# Changing a minibinder against a Microbulbifer repeat protein

A phenylalanine marks this site, sitting in a loop just beyond a tyrosine, a proline and an asparagine. The target, a tetratricopeptide repeat protein from Microbulbifer (possibly one domain of it), presents that loop alongside several helices. The starting binder had 64 residues and three helices. All structures and binding outcomes here were computed, and none was measured.

Target sequence: MRLSFAEFDQDPEKGWRPFYEKRCFGAAQELLSMYIERNPGVAKKNFMLNFHAGQMCAFTGDYEAAETYFRKSYSGRVSSWSNWDAFVDANIAFINSDISDLERAKSKIEQQVTITEGAYPNFPSHLYGKKINLDVVKAFMACIGKSYSIAYHDCRI

Starting binder: MTDKEYLEILKAEIRRIMNDPDLKDSVKKEKLKRAVVIYLNMRPGGGKPEEQAELVLKSIIKEL

Predicted complex (target, then binder):
């Protein structure tokens, strides 16, 4: 893969995302694994690649591989806006059906600040008052014990 | 809304913020970083690390 990080990971028409949109999670996982192997410097700088590889593994039901990738996606930082490491914890807790760890992660994400009313007028107004990733973690709570795909896609409140 | 539509909305926010003559550069940087985090949060396939937002922003600005 010769695509840049932004092209591979973020572009809706290039990298792995077209396969994800078709629910071809195995193909998306293989693409992410191959990109990471061929571009280790990019993967080291952009731990979101490991997170997305973990997600695709989880969507296929391979929770052992998913957890390995998720554990490589920690930032080591905390932010009042986006507590990324708490979100990684939530994903690992969900695939292990660990209610205690999931509740702890949810509590940390609930401490994040909300998206401020009117701050970004081109963005949809329904985003105001929400907290980054909280919708996903609530879905994990509601559907703990079900598949990652059901929880992530079908349990949003 | 599609991923492509969300990206165009983000680009519009980036242009608005960068071109605001009343914002200090440090305020522009912080607003742009947060806009990217919100954009990443709107998309399926998760992962909204604030640390990575600057790298994503840099890539998008090259395309403007």
């Amino acid at each position: 893969m010769r695509l840049s990080f932004a092209e591979f990971d973020q572009d809706p028409e290039k990298g792995w995302r077209p396969f994800y949109e078709k629910r071809c999670f195995g193909a998306a996982q293989e693409l992410l694994s191959m990109y990471i192997e061929r571009n280790p410097g990019v993967a080291k700088k952009n731990f979101m690649l490991n997170f997305h590889a973990g997600q695709m593994c989880a969507f296929t039901g391979d929770y052992e591989a998913a957890e390995t990738y998720f554990r490589k996606s920690y930032s080591g930082r905390v932010s009042s806006w986006s507590n990324w490491d708490a979100f990684v914890d939530a994903n690992i807790a969900f695939i292990n059906s660990d209610i205690s760890d999931l509740e702890r992660a949810k509590s940390k994400i609930e401490q994040q600040v909300t998206i401020t009313e009117g701050a970004y007028p081109n963005f949809p107004s329904h985003l105001y008052g929400k907290k980054i990733n909280l919708d996903v973690v609530k879905a994990f709570m509601a559907c703990i014990g079900k598949s990652y795909s059901i929880a992530y896609h079908d349990c949003r409140i | 809304m599609t991923d492509k539509e969300y990206l165009e909305i983000l680009k519009a926010e980036i242009r608005r913020i960068m071109n605001d003559p009343d914002l200090k550069d440090s305020v522009k940087k912080e607003k742009l970083k947060r806009a990217v985090v919100i954009y990443l949060n709107m998309r399926p396939g998760g992962g909204k690390p604030e640390e990575q937002a600057e790298l994503v922003l840099k890539s998008i600005i090259k395309e403007l």

The binder's first two helices met around that phenylalanine, the target's Phe123, while the following loop and third helix reached toward the target's Met48. Each trial was built on, and compared with, the best design so far.

## Trial 1

Leu10→Asp and Ala12→Leu changed the binder's first helix, where the leucine lay against the target's Phe123 and the alanine against its Asn122. Predicted affinity decreased sharply. The variant could not be placed reliably on the target. A carboxylate beside an aromatic ring and extra bulk beside the asparagine were both plausible causes.

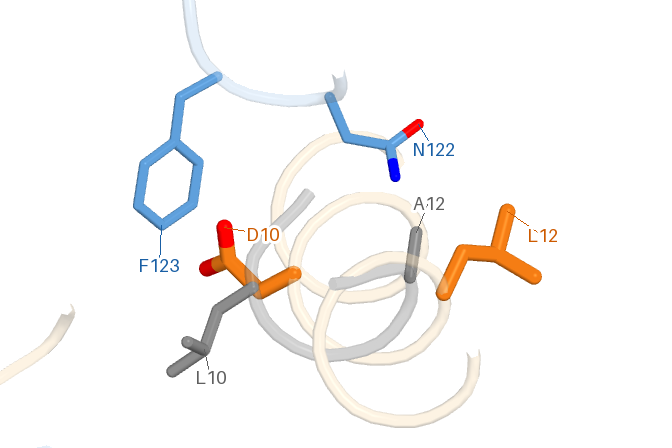
Leu10→Asp and Ala12→Leu, laid onto the earlier pose near the target's Asn122 and Phe123, with old side chains gray, new ones orange and target residues blue. Dashes in these pictures mark polar contacts in a single prediction; the text goes by what most predictions agree on, which may be fewer bonds.

## Trial 2

Gln52→Phe replaced a third-helix residue that hydrogen-bonded to the backbone of the target's Lys45 and touched its Asn46, Phe47 and Met48. The predicted outcome was no real change in binding. The ring settled against the target's Phe5, Gln10 and Met48, perhaps trading the hydrogen bond for packing of similar value. The change was not kept.

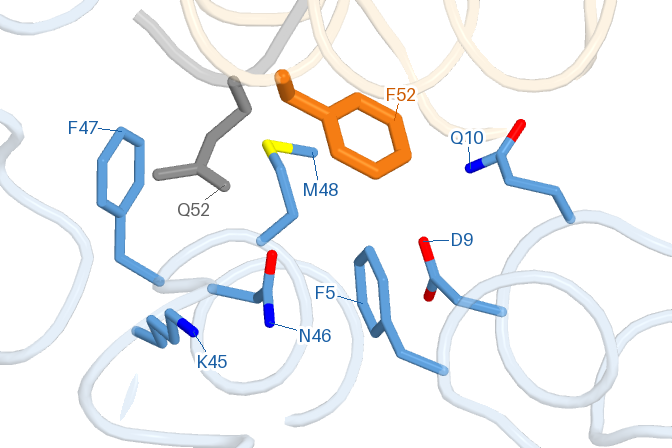
Gln52→Phe among the target's Phe5, Gln10, Lys45 and Met48.

## Trial 3

Glu13→Arg altered a first-helix residue that nestled against the target's Tyr120, Asn122 and Phe123, hydrogen-bonding to both the backbone and side chain of that asparagine. It made predicted binding much weaker, and no dependable pose emerged. Glutamate accepts hydrogen bonds, whereas the longer, positive arginine donates them, so it probably could not serve the same partners.

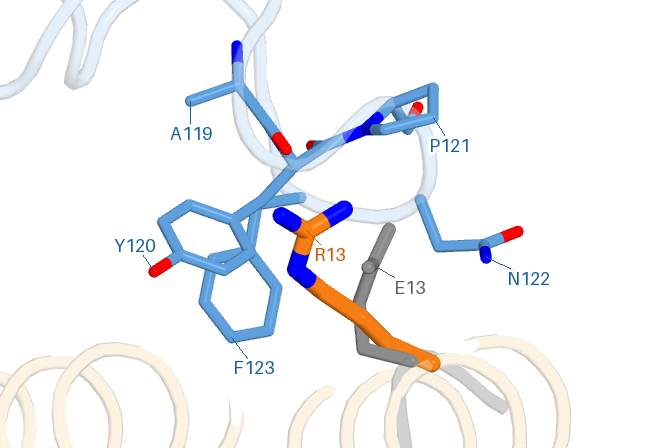
Glu13→Arg, laid onto the earlier pose beside the target's Tyr120, Asn122 and Phe123.

## Trial 4

Lys48→Phe fell in the loop before the binder's third helix, where the lysine's backbone hydrogen-bonded to the target's Ser82. The change was predicted to be beneficial and was carried forward. The phenylalanine rested on the target's Phe5, Gln10 and Met48. Covering this largely nonpolar patch probably outweighed the contacts that binder residues 9, 10 and 12 lost.

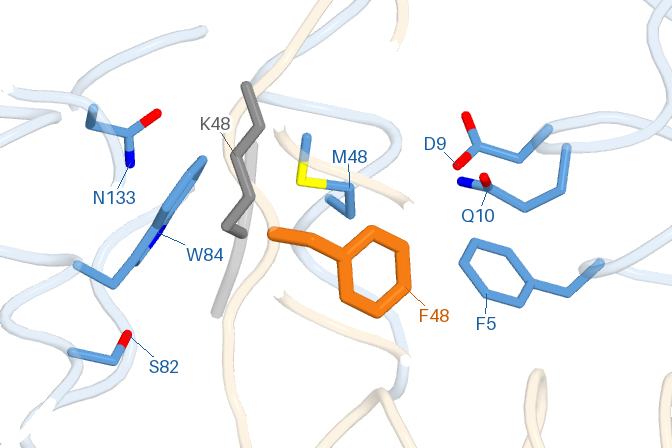
Lys48→Phe near the target's Phe5, Gln10, Met48 and Ser82.

## Trial 5

Leu7→Lys was paired with Gln52→Phe. The first-helix leucine had no lasting target contact, and the glutamine still bonded to the backbone of the target's Lys45. Grafting the pair onto the best design so far loosened its predicted grip. The new lysine found no steady partner, and the ring touched only the target's Phe5. Losing the glutamine's contacts was a likely cause, though this trial could not separate the changes.

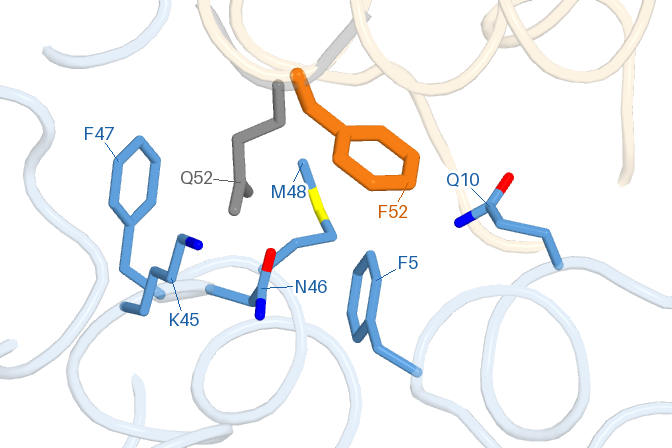
Gln52→Phe with the target's Phe5, Lys45, Asn46, Phe47 and Met48.

## Trial 6

Gln52→Phe came alone, again removing the bond to the target's Lys45 and the packing along its Asn46, Phe47 and Met48. The model expected binding to fall. The ring touched only the target's Asn46, apparently too little compensation. The same change had been neutral in trial 2, so its cost depended on the surrounding binder sequence.

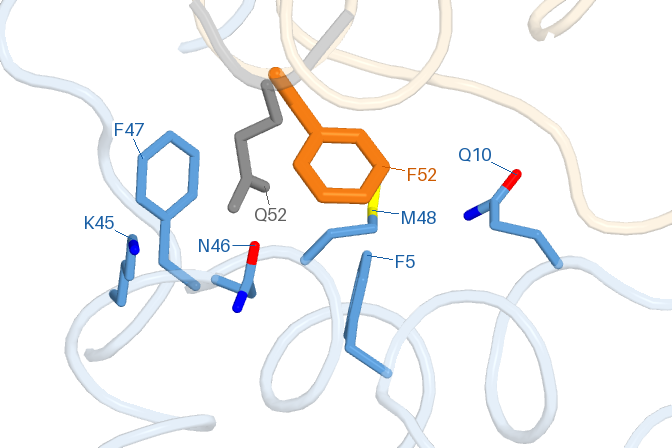
Gln52→Phe beside the target's Lys45, Asn46, Phe47 and Met48.

## Trial 7

Ile9→Ala shortened a first-helix residue touching the target's Phe123 and Pro124, while Arg34→Phe replaced a second-helix residue lying on its Trp81. Predicted affinity increased, and both changes were kept. The new ring reached the target's Trp81, Tyr120 and Ile132, a surface chemically suited to an aromatic group. The alanine still met the target's Phe123, and the binder's Leu10 and Ala12 regained their contacts. Either change could have contributed.

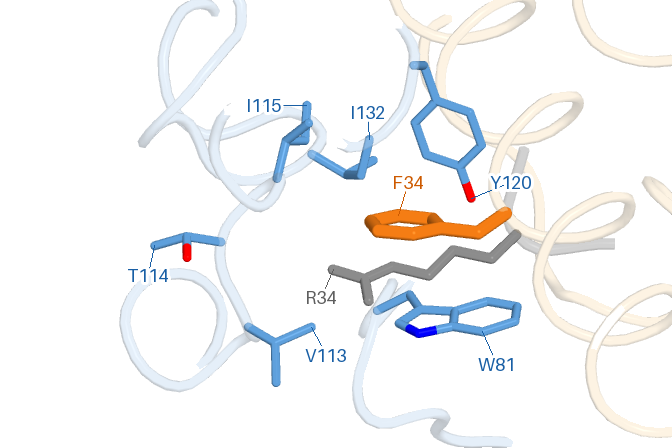
Arg34→Phe among the target's Trp81, Tyr120 and Ile132.

## Trial 8

Ala35→Glu and Pro44→Glu added negative charges. The second-helix alanine sat against the target's Tyr120 and Phe123; the loop proline touched its Tyr20 and made a backbone hydrogen bond to its Arg17. The computed outcome was a large loss of binding, with no trustworthy placement. Forcing charge between aromatic rings, or freeing a loop that proline had stiffened, might have been responsible.

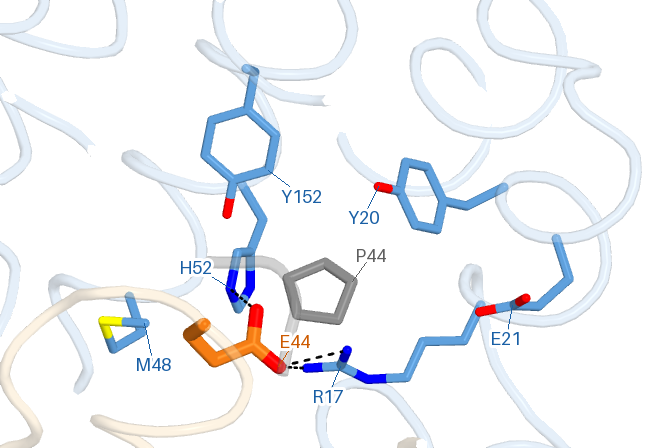
Pro44→Glu near the target's Arg17 and Tyr20.

## Trial 9

Glu13→Val and Asn41→Ile replaced polar binder residues with branched, nonpolar ones. The glutamate bonded to the target's Asn122, while the second-helix asparagine touched its Ile132 and bonded to the backbone of its Asn133. Together they made predicted binding far weaker, leaving the pose unresolved. Neither new side chain could form hydrogen bonds, which fitted the reading of trial 3 without isolating either position.

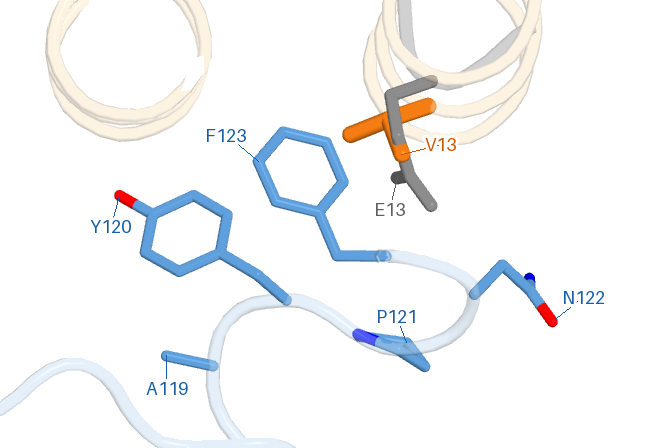
Glu13→Val beside the target's Tyr120, Asn122 and Phe123.

## Trial 10

Leu10→Tyr and Met42→His changed binder residues that both touched the target's Phe123; the second-helix methionine also reached its Leu127. The pair was predicted to be strongly detrimental. The tyrosine still met the target's Phe123, but the histidine retained only its Leu127. Rigid, more polar rings may have fitted this surface less well than the original side chains.

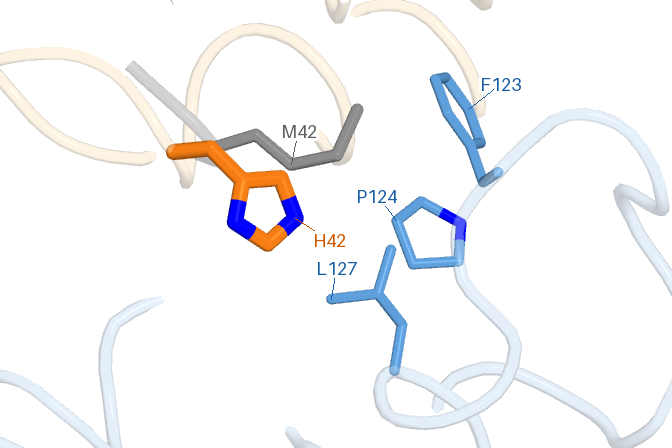
Met42→His near the target's Phe123, Pro124 and Leu127.

## Trial 11

Ala12→Gln and Arg16→Lys lay on the binder's first helix. The alanine touched the target's Asn122, and the arginine lay on its Pro121 and hydrogen-bonded to the backbone of its Ala119. Adding these changes greatly loosened the modelled grip. The glutamine kept the alanine's contact, but the lysine lost the bond and only grazed the proline. Positive charge may not have replaced arginine's reach and flat guanidinium group, although the glutamine could also have mattered.

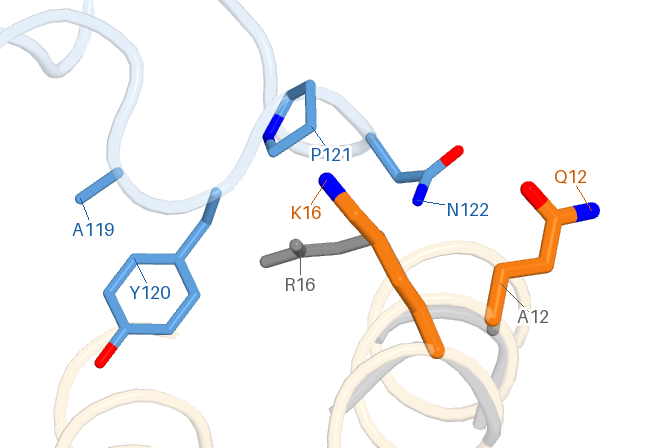
Arg16→Lys and Ala12→Gln beside the target's Ala119, Pro121 and Asn122.

## Trial 12

Leu7→Lys was tried alone, at a binder position still lacking a steady target contact. The model expected binding to rise, and the change was kept. The lysine only brushed the target's Asp11, so the contacts explained little, though attraction between opposite charges may have helped. This result pointed to Gln52→Phe as the likelier burden in trial 5.

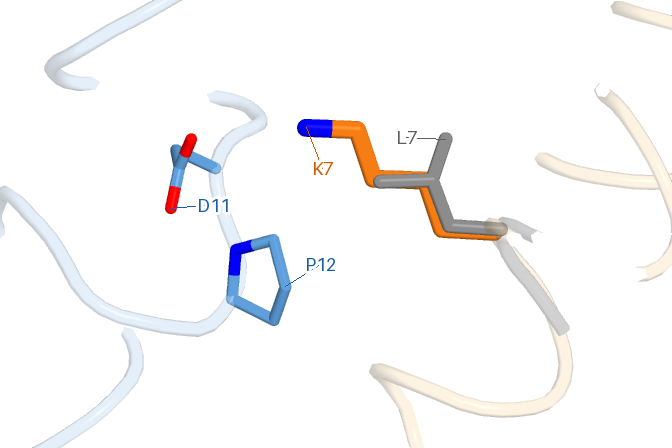
Leu7→Lys near the target's Asp11 and Pro12.

## Trial 13

Gly45→Asp added a side chain where the binder's loop made backbone hydrogen bonds to the target's Gln55 and Tyr152. Predicted affinity decreased steeply. Yet the aspartate formed a salt bridge with the target's Arg17 and a hydrogen bond with its His52. Meanwhile, the bond to the target's Gln55 disappeared, as did that between the binder's Pro44 and the target's Arg17. Burying a charge or straining a glycine-shaped turn probably cost more than the new bonds returned.

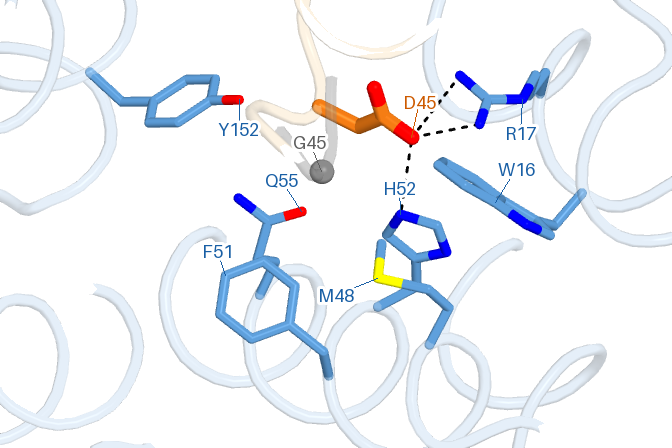
Gly45→Asp among the target's Arg17, His52, Gln55 and Tyr152.

## Trial 14

Leu40→Ala trimmed a second-helix residue that skimmed the target's Gln10, and Phe48→Leu shrank the loop residue then resting on its Met48 and Trp84. The predicted outcome was a gain in binding, and both changes were carried forward. The alanine remained peripheral, while the new leucine lay against the target's Gln10 and Met48. The binder's Tyr39 and Gln52 gained hydrogen bonds to the backbones of those two residues, respectively. Smaller side chains may have allowed closer seating, but neither change was tested alone.

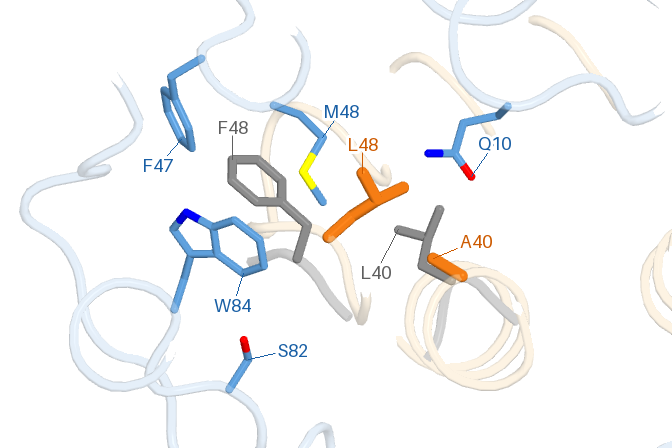
Phe48→Leu and Leu40→Ala near the target's Gln10, Met48 and Trp84.

## Trial 15

Leu10→Arg replaced the binder's leucine on the target's Phe123, and Gly47→His replaced a loop glycine whose backbone bonded to the target's Asn133. The pair made computed binding much weaker. The arginine hardly reached its predecessor's partner. The histidine entered a pocket lined by the target's Met48, Phe51, Trp84, Phe87 and Tyr152, hydrogen-bonding to that tyrosine and to Asn133. Lost nonpolar packing or a distorted loop may have outweighed these contacts.

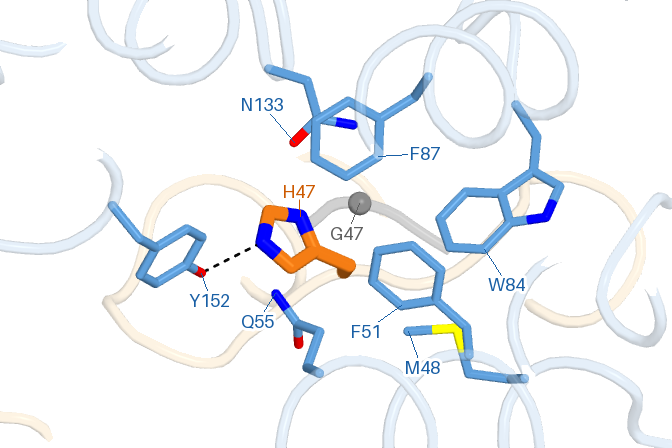
Gly47→His among the target's Phe51, Trp84, Phe87, Asn133 and Tyr152.

## Trial 16

Leu48→Phe and Gln52→Phe altered binder residues that both touched the target's Met48. The leucine also met its Gln10, and the glutamine its Phe5, Asn46 and Phe47. The pair was predicted to be neutral and was not kept. The binder's Phe48 touched only the methionine, but its Phe52 preserved the glutamine's packing without the backbone bond. That fuller packing might explain the contrast with trial 6.

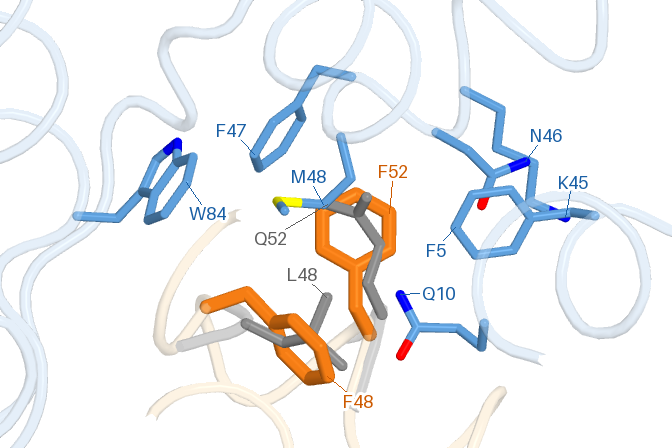
Gln52→Phe and Leu48→Phe near the target's Phe5, Asn46, Phe47 and Met48.

## Trial 17

Met42→Tyr replaced the binder's methionine on the target's Phe123, Pro124 and Leu127. It loosened the predicted grip of the best design so far. The tyrosine stayed on the target's Leu127 but turned toward its Ile115, Lys130 and Ile132, bonding to the backbone of its Lys131. Like the histidine in trial 10, it left the target's Phe123, suggesting that flexible methionine filled this spot better.

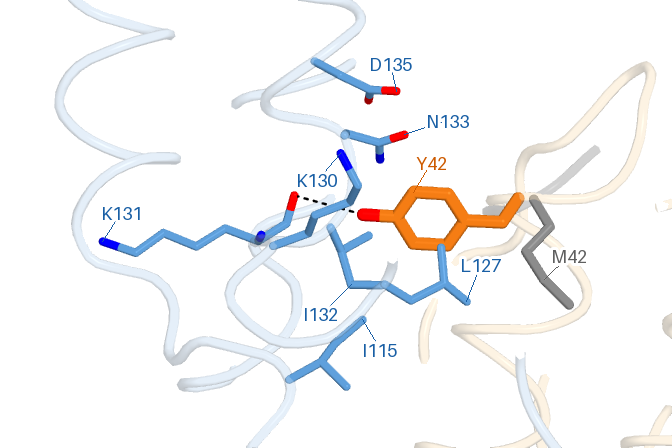
Met42→Tyr among the target's Ile115, Leu127, Lys130, Lys131 and Ile132.

## Trial 18

Lys31→Phe changed a second-helix residue whose backbone hydrogen-bonded to the target's Tyr120. The model expected binding to fall. The bond survived, but the ring gained no packing, and the binder's Glu13 and Ala35 lost touch with the target's Phe123. A small shift of the helices may have been responsible.

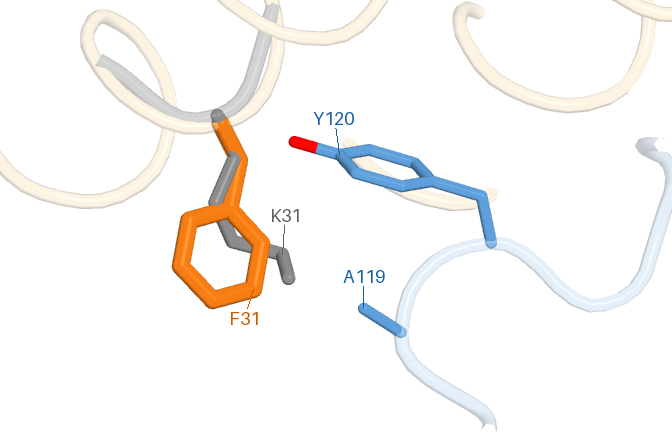
Lys31→Phe near the target's Ala119 and Tyr120.

## The final design

The best design overall came from trial 14 and was predicted to bind far better than the start, with a confidently modelled interface. It carried Leu7→Lys, Ile9→Ala, Arg34→Phe, Leu40→Ala and Lys48→Leu. In its final model, the binder's Lys7 formed a salt bridge with the target's Asp11.

Final binder: MTDKEYKEALKAEIRRIMNDPDLKDSVKKEKLKFAVVIYANMRPGGGLPEEQAELVLKSIIKEL

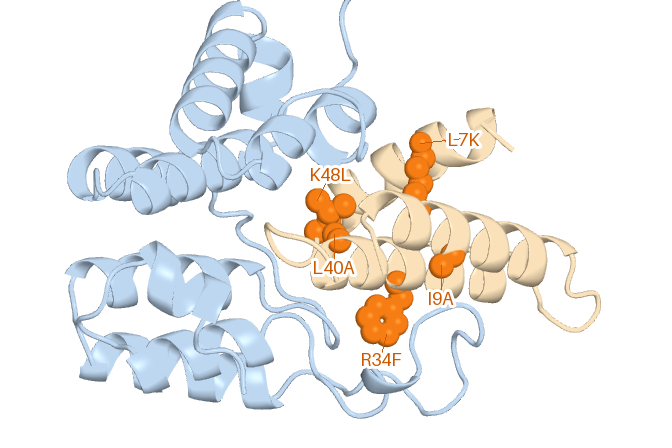
The final complex, with the target pale blue, the binder pale orange and side chains differing from the start as orange spheres.

## What the target wants from a binder

Around the target's loop from Ala119 to Pro124, the predictions favored close nonpolar packing held by precise hydrogen bonds. The binder's Leu10, Ala35 and Met42 covered the target's Phe123, while the binder's Glu13 and Arg16 supplied the bonds. Glu13 and Met42 had the clearest support, from changes made alone.

Elsewhere on the binder, the predictions favored a nonpolar residue at position 48 against the target's Met48, and lysine at 7 near its Asp11. Phenylalanine at 34, against the target's Trp81, and alanines at 9 and 40 were favored within paired changes. Phenylalanine never improved on glutamine at 52.

The predictions argued against rings at binder positions 31 and 42, arginine at 13 and aspartate at 45. With less certainty, they disfavored charge at 10 or 35, bulk at 12, and replacing Asn41, Pro44 or Gly47. They favored keeping the binder's loop bonded to the target through its backbone, even when a larger side chain offered more contacts.